Biochemist: What is the target, and where does the binder sit?

Structural biologist: It is a SUI1 domain-containing protein from Pyramidobacter, possibly just one domain of it. The binder, a nanobody, sits on a mostly helical surface. All structures and outcomes here are computed predictions, untested by experiment.

Biochemist: The target sequence is: MGLSREPARLSAKEPSRADAEPARDHALETAPLRLFLERKGRSGKNVTRLAGLPSGERSSRLVKELKQNLGCGAAIEEEDVFFQGDQRARLSKLLKDLGARNVKIV

The starting nanobody is: QVQLQESGGGLVQAGGSLRLSCVASGRGFLLSRFVWFRQAPGKERKFVAAIYAGKTEYAESVKGRFTISRDNAKNTVHLQMNSLKPEDTAVYYCHSTNPGDPGGYWGKGTQVTVSS

Predicted starting complex, target first:
Amino acid sequence: MGLSREPARLSAKEPSRADAEPARDHALETAPLRLFLERKGRSGKNVTRLAGLPSGERSSRLVKELKQNLGCGAAIEEEDVFFQGDQRARLSKLLKDLGARNVKIV
Amino acid sequence: QVQLQESGGGLVQAGGSLRLSCVASGRGFLLSRFVWFRQAPGKERKFVAAIYAGKTEYAESVKGRFTISRDNAKNTVHLQMNSLKPEDTAVYYCHSTNPGDPGGYWGKGTQVTVSS
Repeated sequence: MGLSREPARLSAKEPSRADAEPARDHALETAPLRLFLERKGRSGKNVTRLAGLPSGERSSRLVKELKQNLGCGAAIEEEDVFFQGDQRARLSKLLKDLGARNVKIV
Repeated sequence: QVQLQESGGGLVQAGGSLRLSCVASGRGFLLSRFVWFRQAPGKERKFVAAIYAGKTEYAESVKGRFTISRDNAKNTVHLQMNSLKPEDTAVYYCHSTNPGDPGGYWGKGTQVTVSS
């Protein structure tokens, strides 16, 4: 039985379109992400607006993980995400860590 | 919180290959750092490989033979181990850290035994 001797070259038996390649989020990679510092409400509290996220479930999961990582409130309004406080530097780093290549602080 | 379950260990002859998996449940997978450690009997736990945000690190003793990777859709981290040697014999542990849980989480480990 040669099966145990063949698994080291398993990719040779199956044409692998992405040979052990992790799924990349090409929509996030190319998205024109913009981070704005804004003042909202009657108190003038700082919020960070993230614009340019692709629509869909991957972005919803992303927002949830960003919110958890930052430990701050966030709300989605229309297609933008509003984070409490000035989160621009932290968000820029996290988005780039996740594969975004077009992130600008405005 | 986070639970880690390793699998894929076993007995293999020297020169063979194994693929370890670490399935993470709970929150924070995308922004977590994952590390494989190993511990031979009577020895301290040693670093093998790490992955964070696509960046990888390897212990010198495994470079070129082991590959760490992740599948974000399945919340799974893999360790592909090729050209295995008897000195790779150990219990392999998956470890995860996240800023919200700096102490991190450990799996139960999976035994890898490489016979000559």

With each chain numbered sequentially, rather than by an antibody scheme, what touches what?

Structural biologist: In CDR1, R27 rests on target Q68, L30 on target R61 and E65, and L31 on target N69, L94 and L98. In CDR2, Y52 and A53 meet target D97. Framework N72 and N75 hydrogen-bond to target R61. Each mutant is made from, and compared with, the best design so far, the template.

Biochemist: What about F34H, in CDR1?

Structural biologist: F34 has no stable contact with the target. The mutation is predicted to be beneficial and enters the template. Histidine makes no stable contact either, but the nanobody docks differently, so the effect may be indirect.

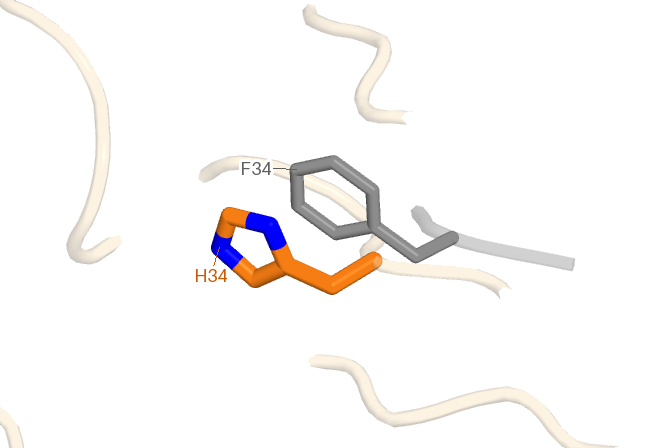
F34H has no target residue near enough to draw; close-ups show old side chains in gray, new ones in orange and target residues in blue. Only one of the repeated predictions is pictured each time, with dashes for its possible hydrogen bonds; the description keeps to bonds found in a majority of the models.

Biochemist: And G54R/G104T?

Structural biologist: These glycines, in CDR2 and CDR3, lack lasting contacts. Predicted affinity increases, and both mutations are kept. The pose shifts, T104 stays free, and R54 lies near target R101, a like charge. That doesn't explain the gain, and neither mutation can be credited alone.

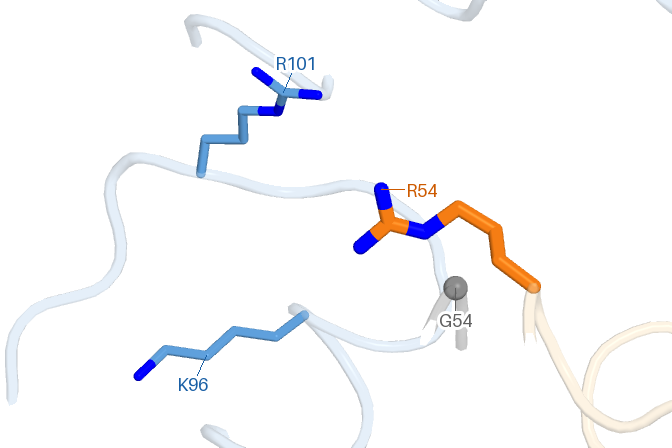
G54R, with target K96 and R101.

Biochemist: What does T97S do?

Structural biologist: T97, in CDR3, has no regular partner on the target. The mutation is predicted to be neutral, so the template stands. Serine finds no partner either, although the pose moves; the lost methyl group seems dispensable.

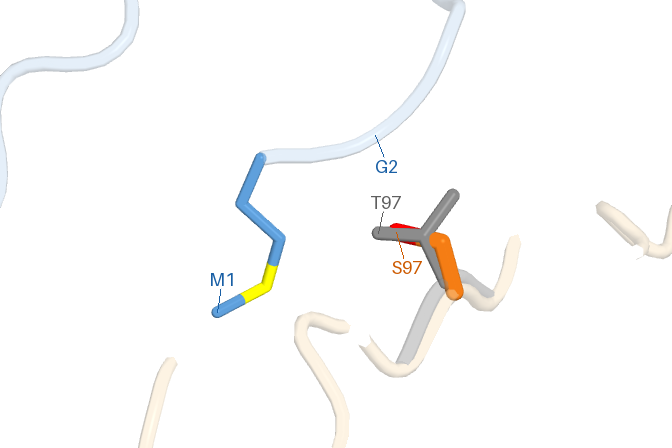
T97S, with the old binder laid onto the new pose, and target M1 and G2.

Biochemist: How about L30N?

Structural biologist: L30 lies against target R61, E65 and L98, with a backbone hydrogen bond to E65. This mutant is far less likely to bind, by the model, and cannot be placed reliably. Polar asparagine probably cannot replace leucine against L98 and the aliphatic stems of the charged residues.

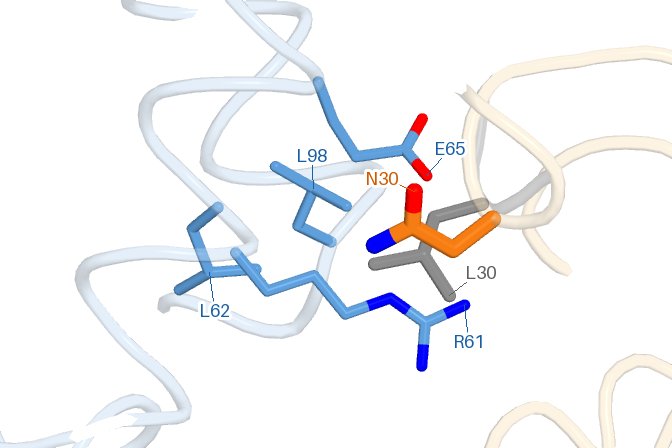
L30N laid onto the template's pose, with target R61, L62, E65 and L98.

Biochemist: And nearby, G28S?

Structural biologist: G28 makes a backbone hydrogen bond to target Q68. Predicted affinity decreases. Yet serine keeps that bond and adds one to target E65, while in the shifted pose binder E57 reaches target L10 and binder N98 bonds to target N69. The contacts don't explain the loss; perhaps the loop needs glycine's flexibility.

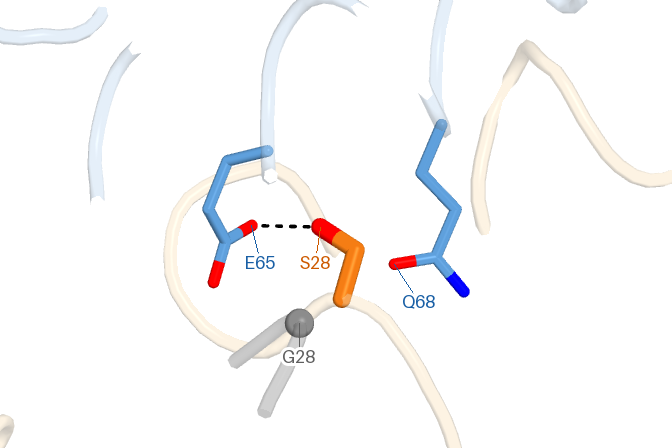
G28S, with target E65 and Q68.

Biochemist: What happens with P99N, in CDR3?

Structural biologist: P99 only grazes target N69. The mutant is predicted to bind more tightly and becomes the template. N99 also just brushes N69, but the pose adjusts and its neighbours hydrogen-bond to that residue: N98, and G100 backbone to backbone. Removing proline's ring may let the loop settle there.

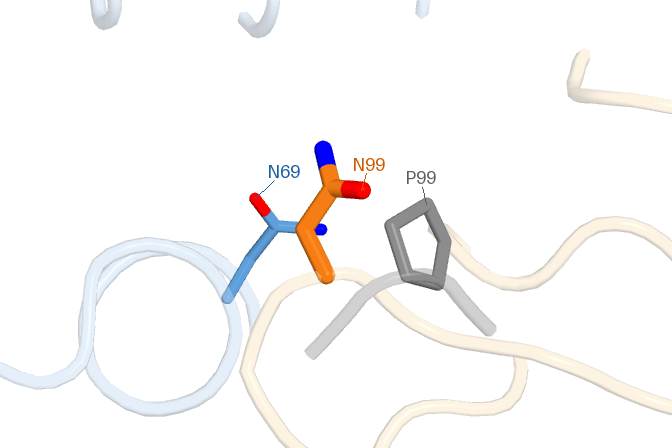
P99N, with target N69.

Biochemist: What about G28N?

Structural biologist: In this template, G28 lightly touches target E65 and Q68. The mutation is predicted to be strongly deleterious. Asparagine rests on Q68, but the pose moves: binder L30 loses target L98, binder L31 loses target L94, and binder N98 loses its bond to target N69. A side chain here may displace the leucines.

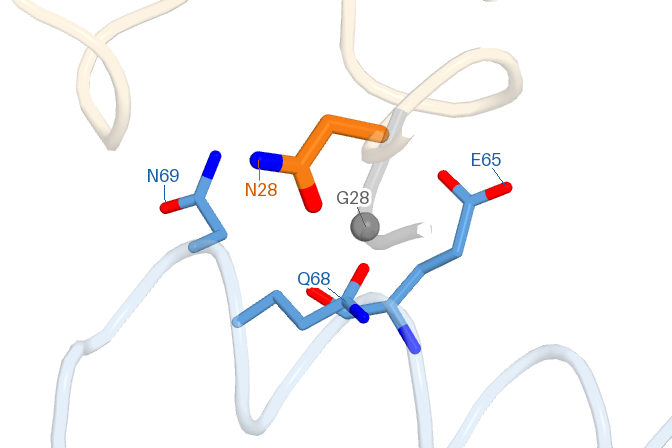
G28N, with target E65, Q68 and N69.

Biochemist: And a hydrophobic residue there, G28I?

Structural biologist: It replaces the same glycine skimming target E65 and Q68. Predicted affinity decreases sharply, and no dependable pose emerges. With serine, asparagine and isoleucine all unfavourable, the likely requirement is glycine's small size or backbone freedom.

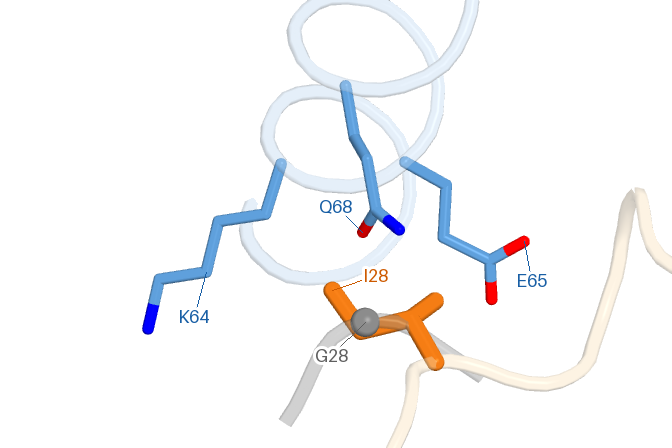
G28I, with target K64, E65 and Q68.

Biochemist: How does L30R/N98S fare?

Structural biologist: L30 covers target R61, E65 and L98, and N98 hydrogen-bonds to target N69. The model finds this mutant much less likely to bind, and its placement is uncertain. Arginine would bring positive charge beside target R61 and remove leucine's packing. That fits L30N, though N98S may contribute too.

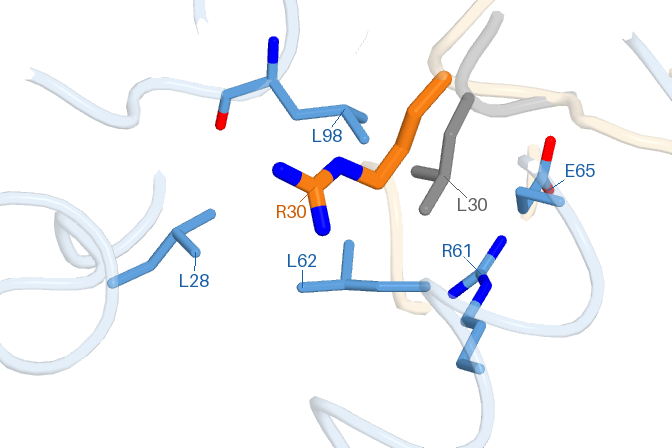
L30R laid onto the template's pose, with target R61, L62, E65 and L98.

Biochemist: And L31R/Y52V?

Structural biologist: L31 nestles among target E65, L66, N69, L94 and L98, with backbone bonds to E65 and N69. Y52 lies against target D97 and hydrogen-bonds to it. The pair is predicted to be highly deleterious, leaving no trustworthy pose. Burying a charge among leucines and losing tyrosine's hydroxyl could each be costly.

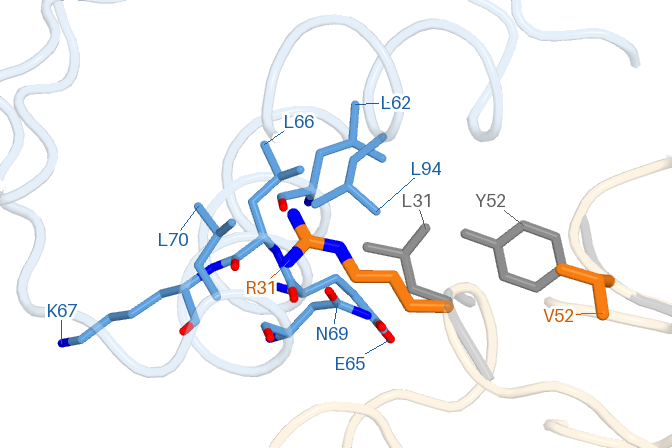
L31R/Y52V laid onto the template's pose, with target residues including E65, L66, N69 and L94.

Biochemist: What about G103D?

Structural biologist: G103, in CDR3, makes no persistent contact. The mutant is more likely to bind, by the model, and is the new template. The pose shifts, but aspartate doesn't engage the target either, so the contacts offer no explanation.

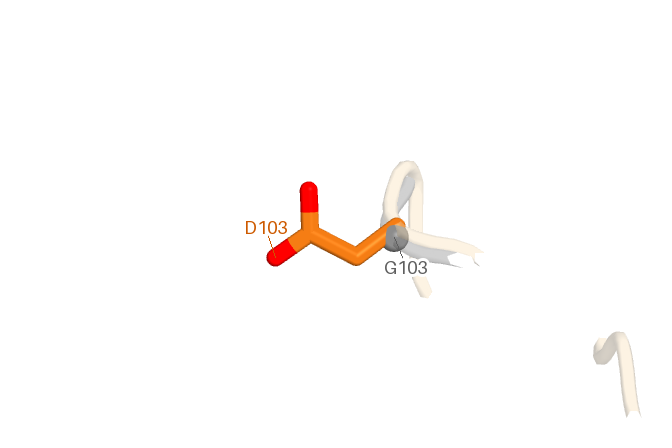
G103D, with the old binder laid onto the new pose and no target residue near enough to draw.

Biochemist: And G100P?

Structural biologist: G100 bonds backbone to backbone with target N69. Predicted affinity falls steeply. Proline rests against N69 without that bond. As the pose shifts, binder N99 gains a backbone bond to N69, but binder L31 loses its own to target E65. Proline's rigidity and missing amide hydrogen probably suit this loop poorly.

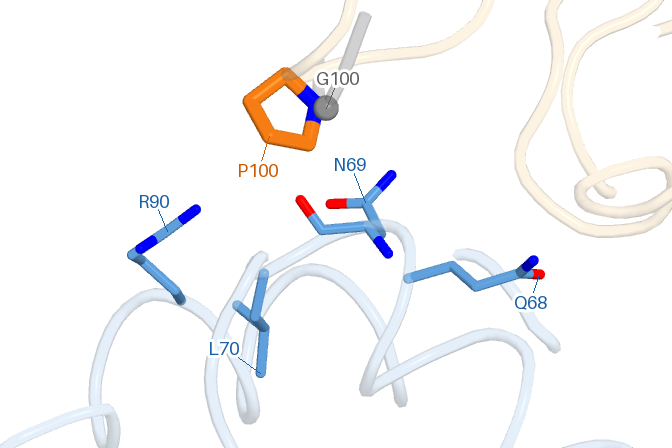
G100P, with target Q68, N69, L70 and R90.

Biochemist: What does L31F/D101R do?

Structural biologist: L31 occupies the patch around target L66, L94 and L98, while D101, in CDR3, just reaches target Q68. The mutant is predicted to bind much more weakly. F31 keeps leucine's packing partners and, like binder L30, adds target L62; binder Y52 and K55 reach target L10 and S11. However, the new arginine has no stable contact, and binder N98 loses its bond to target N69. The bulkier ring or the charge reversal could be responsible.

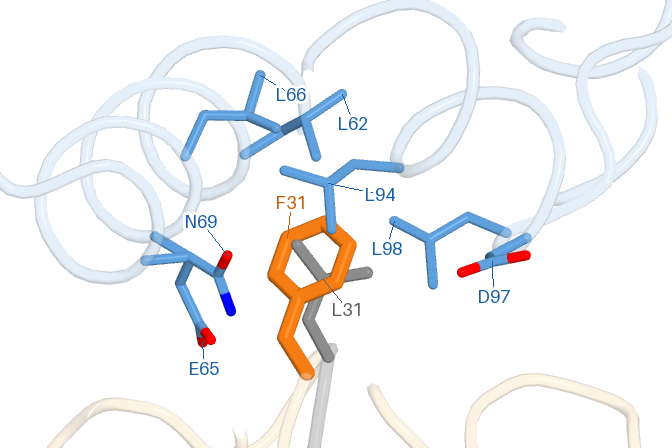
L31F, with target residues including L62, L66, L94 and L98.

Biochemist: How about N99Y?

Structural biologist: N99 makes only glancing contact with target N69. The mutation is predicted to be strongly deleterious. Tyrosine touches N69 just as lightly, but the pose moves and binder N98's bond to it disappears. As with proline, the residue here seems to matter through how it positions its neighbours.

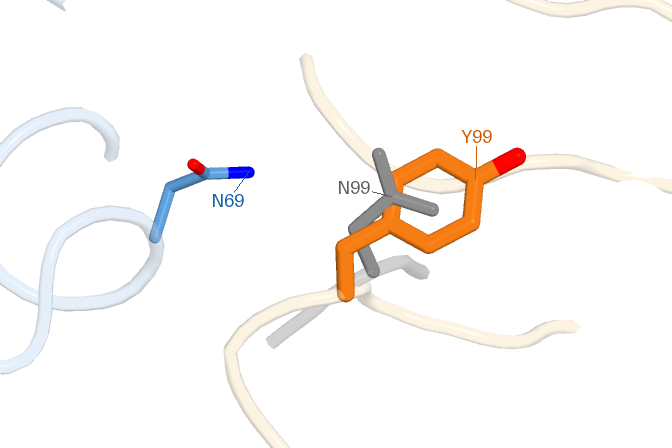
N99Y, with target N69.

Biochemist: And Y52F/T97S?

Structural biologist: Y52 packs and hydrogen-bonds with target D97; binder T97 has no steady partner. Predicted affinity decreases. F52 keeps the packing without the bond, and S97 remains free. In the shifted pose, binder K55 forms a salt bridge with target D97 and binder A53 and R54 gain packing, but binder L30 loses target L98. Since T97S alone is neutral on an earlier template, the missing hydroxyl is the likelier cause.

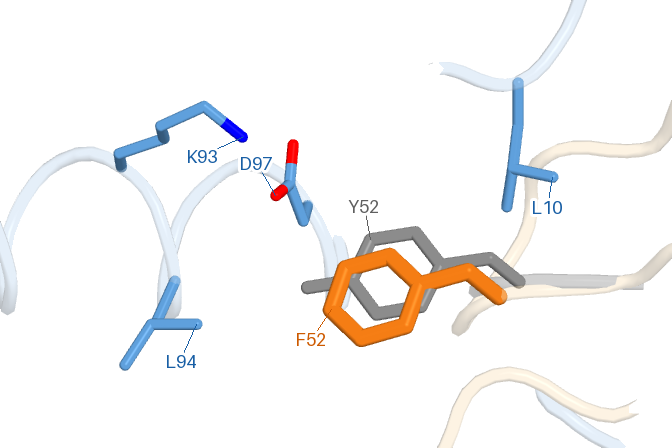
Y52F, with target L10, K93, L94 and D97.

Biochemist: What about L31N/A53K?

Structural biologist: L31 sits on the target's leucine patch, and A53 against target D97. This mutant is far less likely to bind, by the model, which finds no convincing placement. Asparagine probably suits the greasy patch poorly, and lysine may be too large despite its complementary charge; their effects can't be separated.

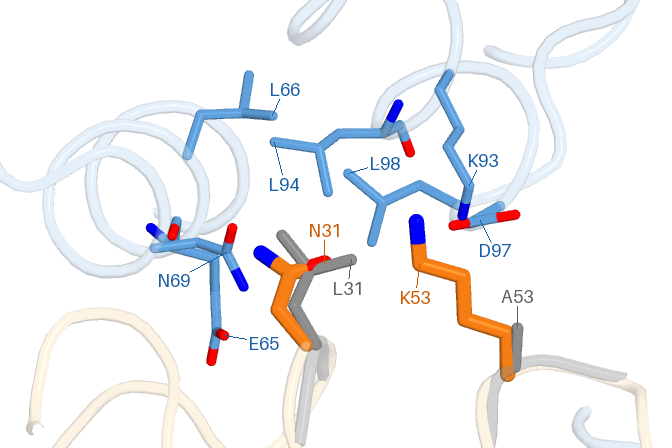
L31N/A53K laid onto the template's pose, with target residues including L66, L94, D97 and L98.

Biochemist: Which design is best overall?

Structural biologist: The one carrying F34H/G54R/P99N/G103D/G104T. It is predicted to bind far more tightly than the start, with moderate confidence in its interface. Its sequence is: QVQLQESGGGLVQAGGSLRLSCVASGRGFLLSRHVWFRQAPGKERKFVAAIYARKTEYAESVKGRFTISRDNAKNTVHLQMNSLKPEDTAVYYCHSTNNGDPDTYWGKGTQVTVSS

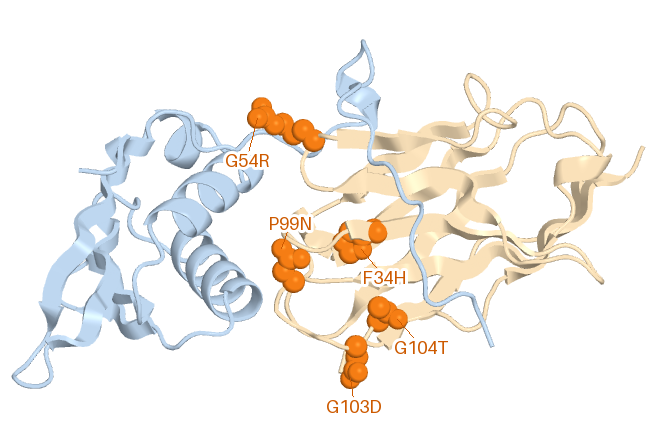
The final complex, with the target pale blue, the binder pale orange and side chains that differ from the start as orange spheres.

Biochemist: So what does this target want from a binder?

Structural biologist: The predictions favor leucines at binder positions 30 and 31, covering target R61, E65, L66, L94 and L98, with glycine at 28. In CDR2, they favor tyrosine at 52, bonding to target D97. In CDR3, they favor asparagine at 99, with N98 and G100 hydrogen-bonding to target N69. Binder H34 and D103 appear to help indirectly.

They disfavor side chains at binder position 28, polar residues at 30, proline or tyrosine at 99, and proline at 100. Replacing L31 also looks costly, though that evidence comes only from double mutants. Extra contacts alone do not promise higher predicted affinity.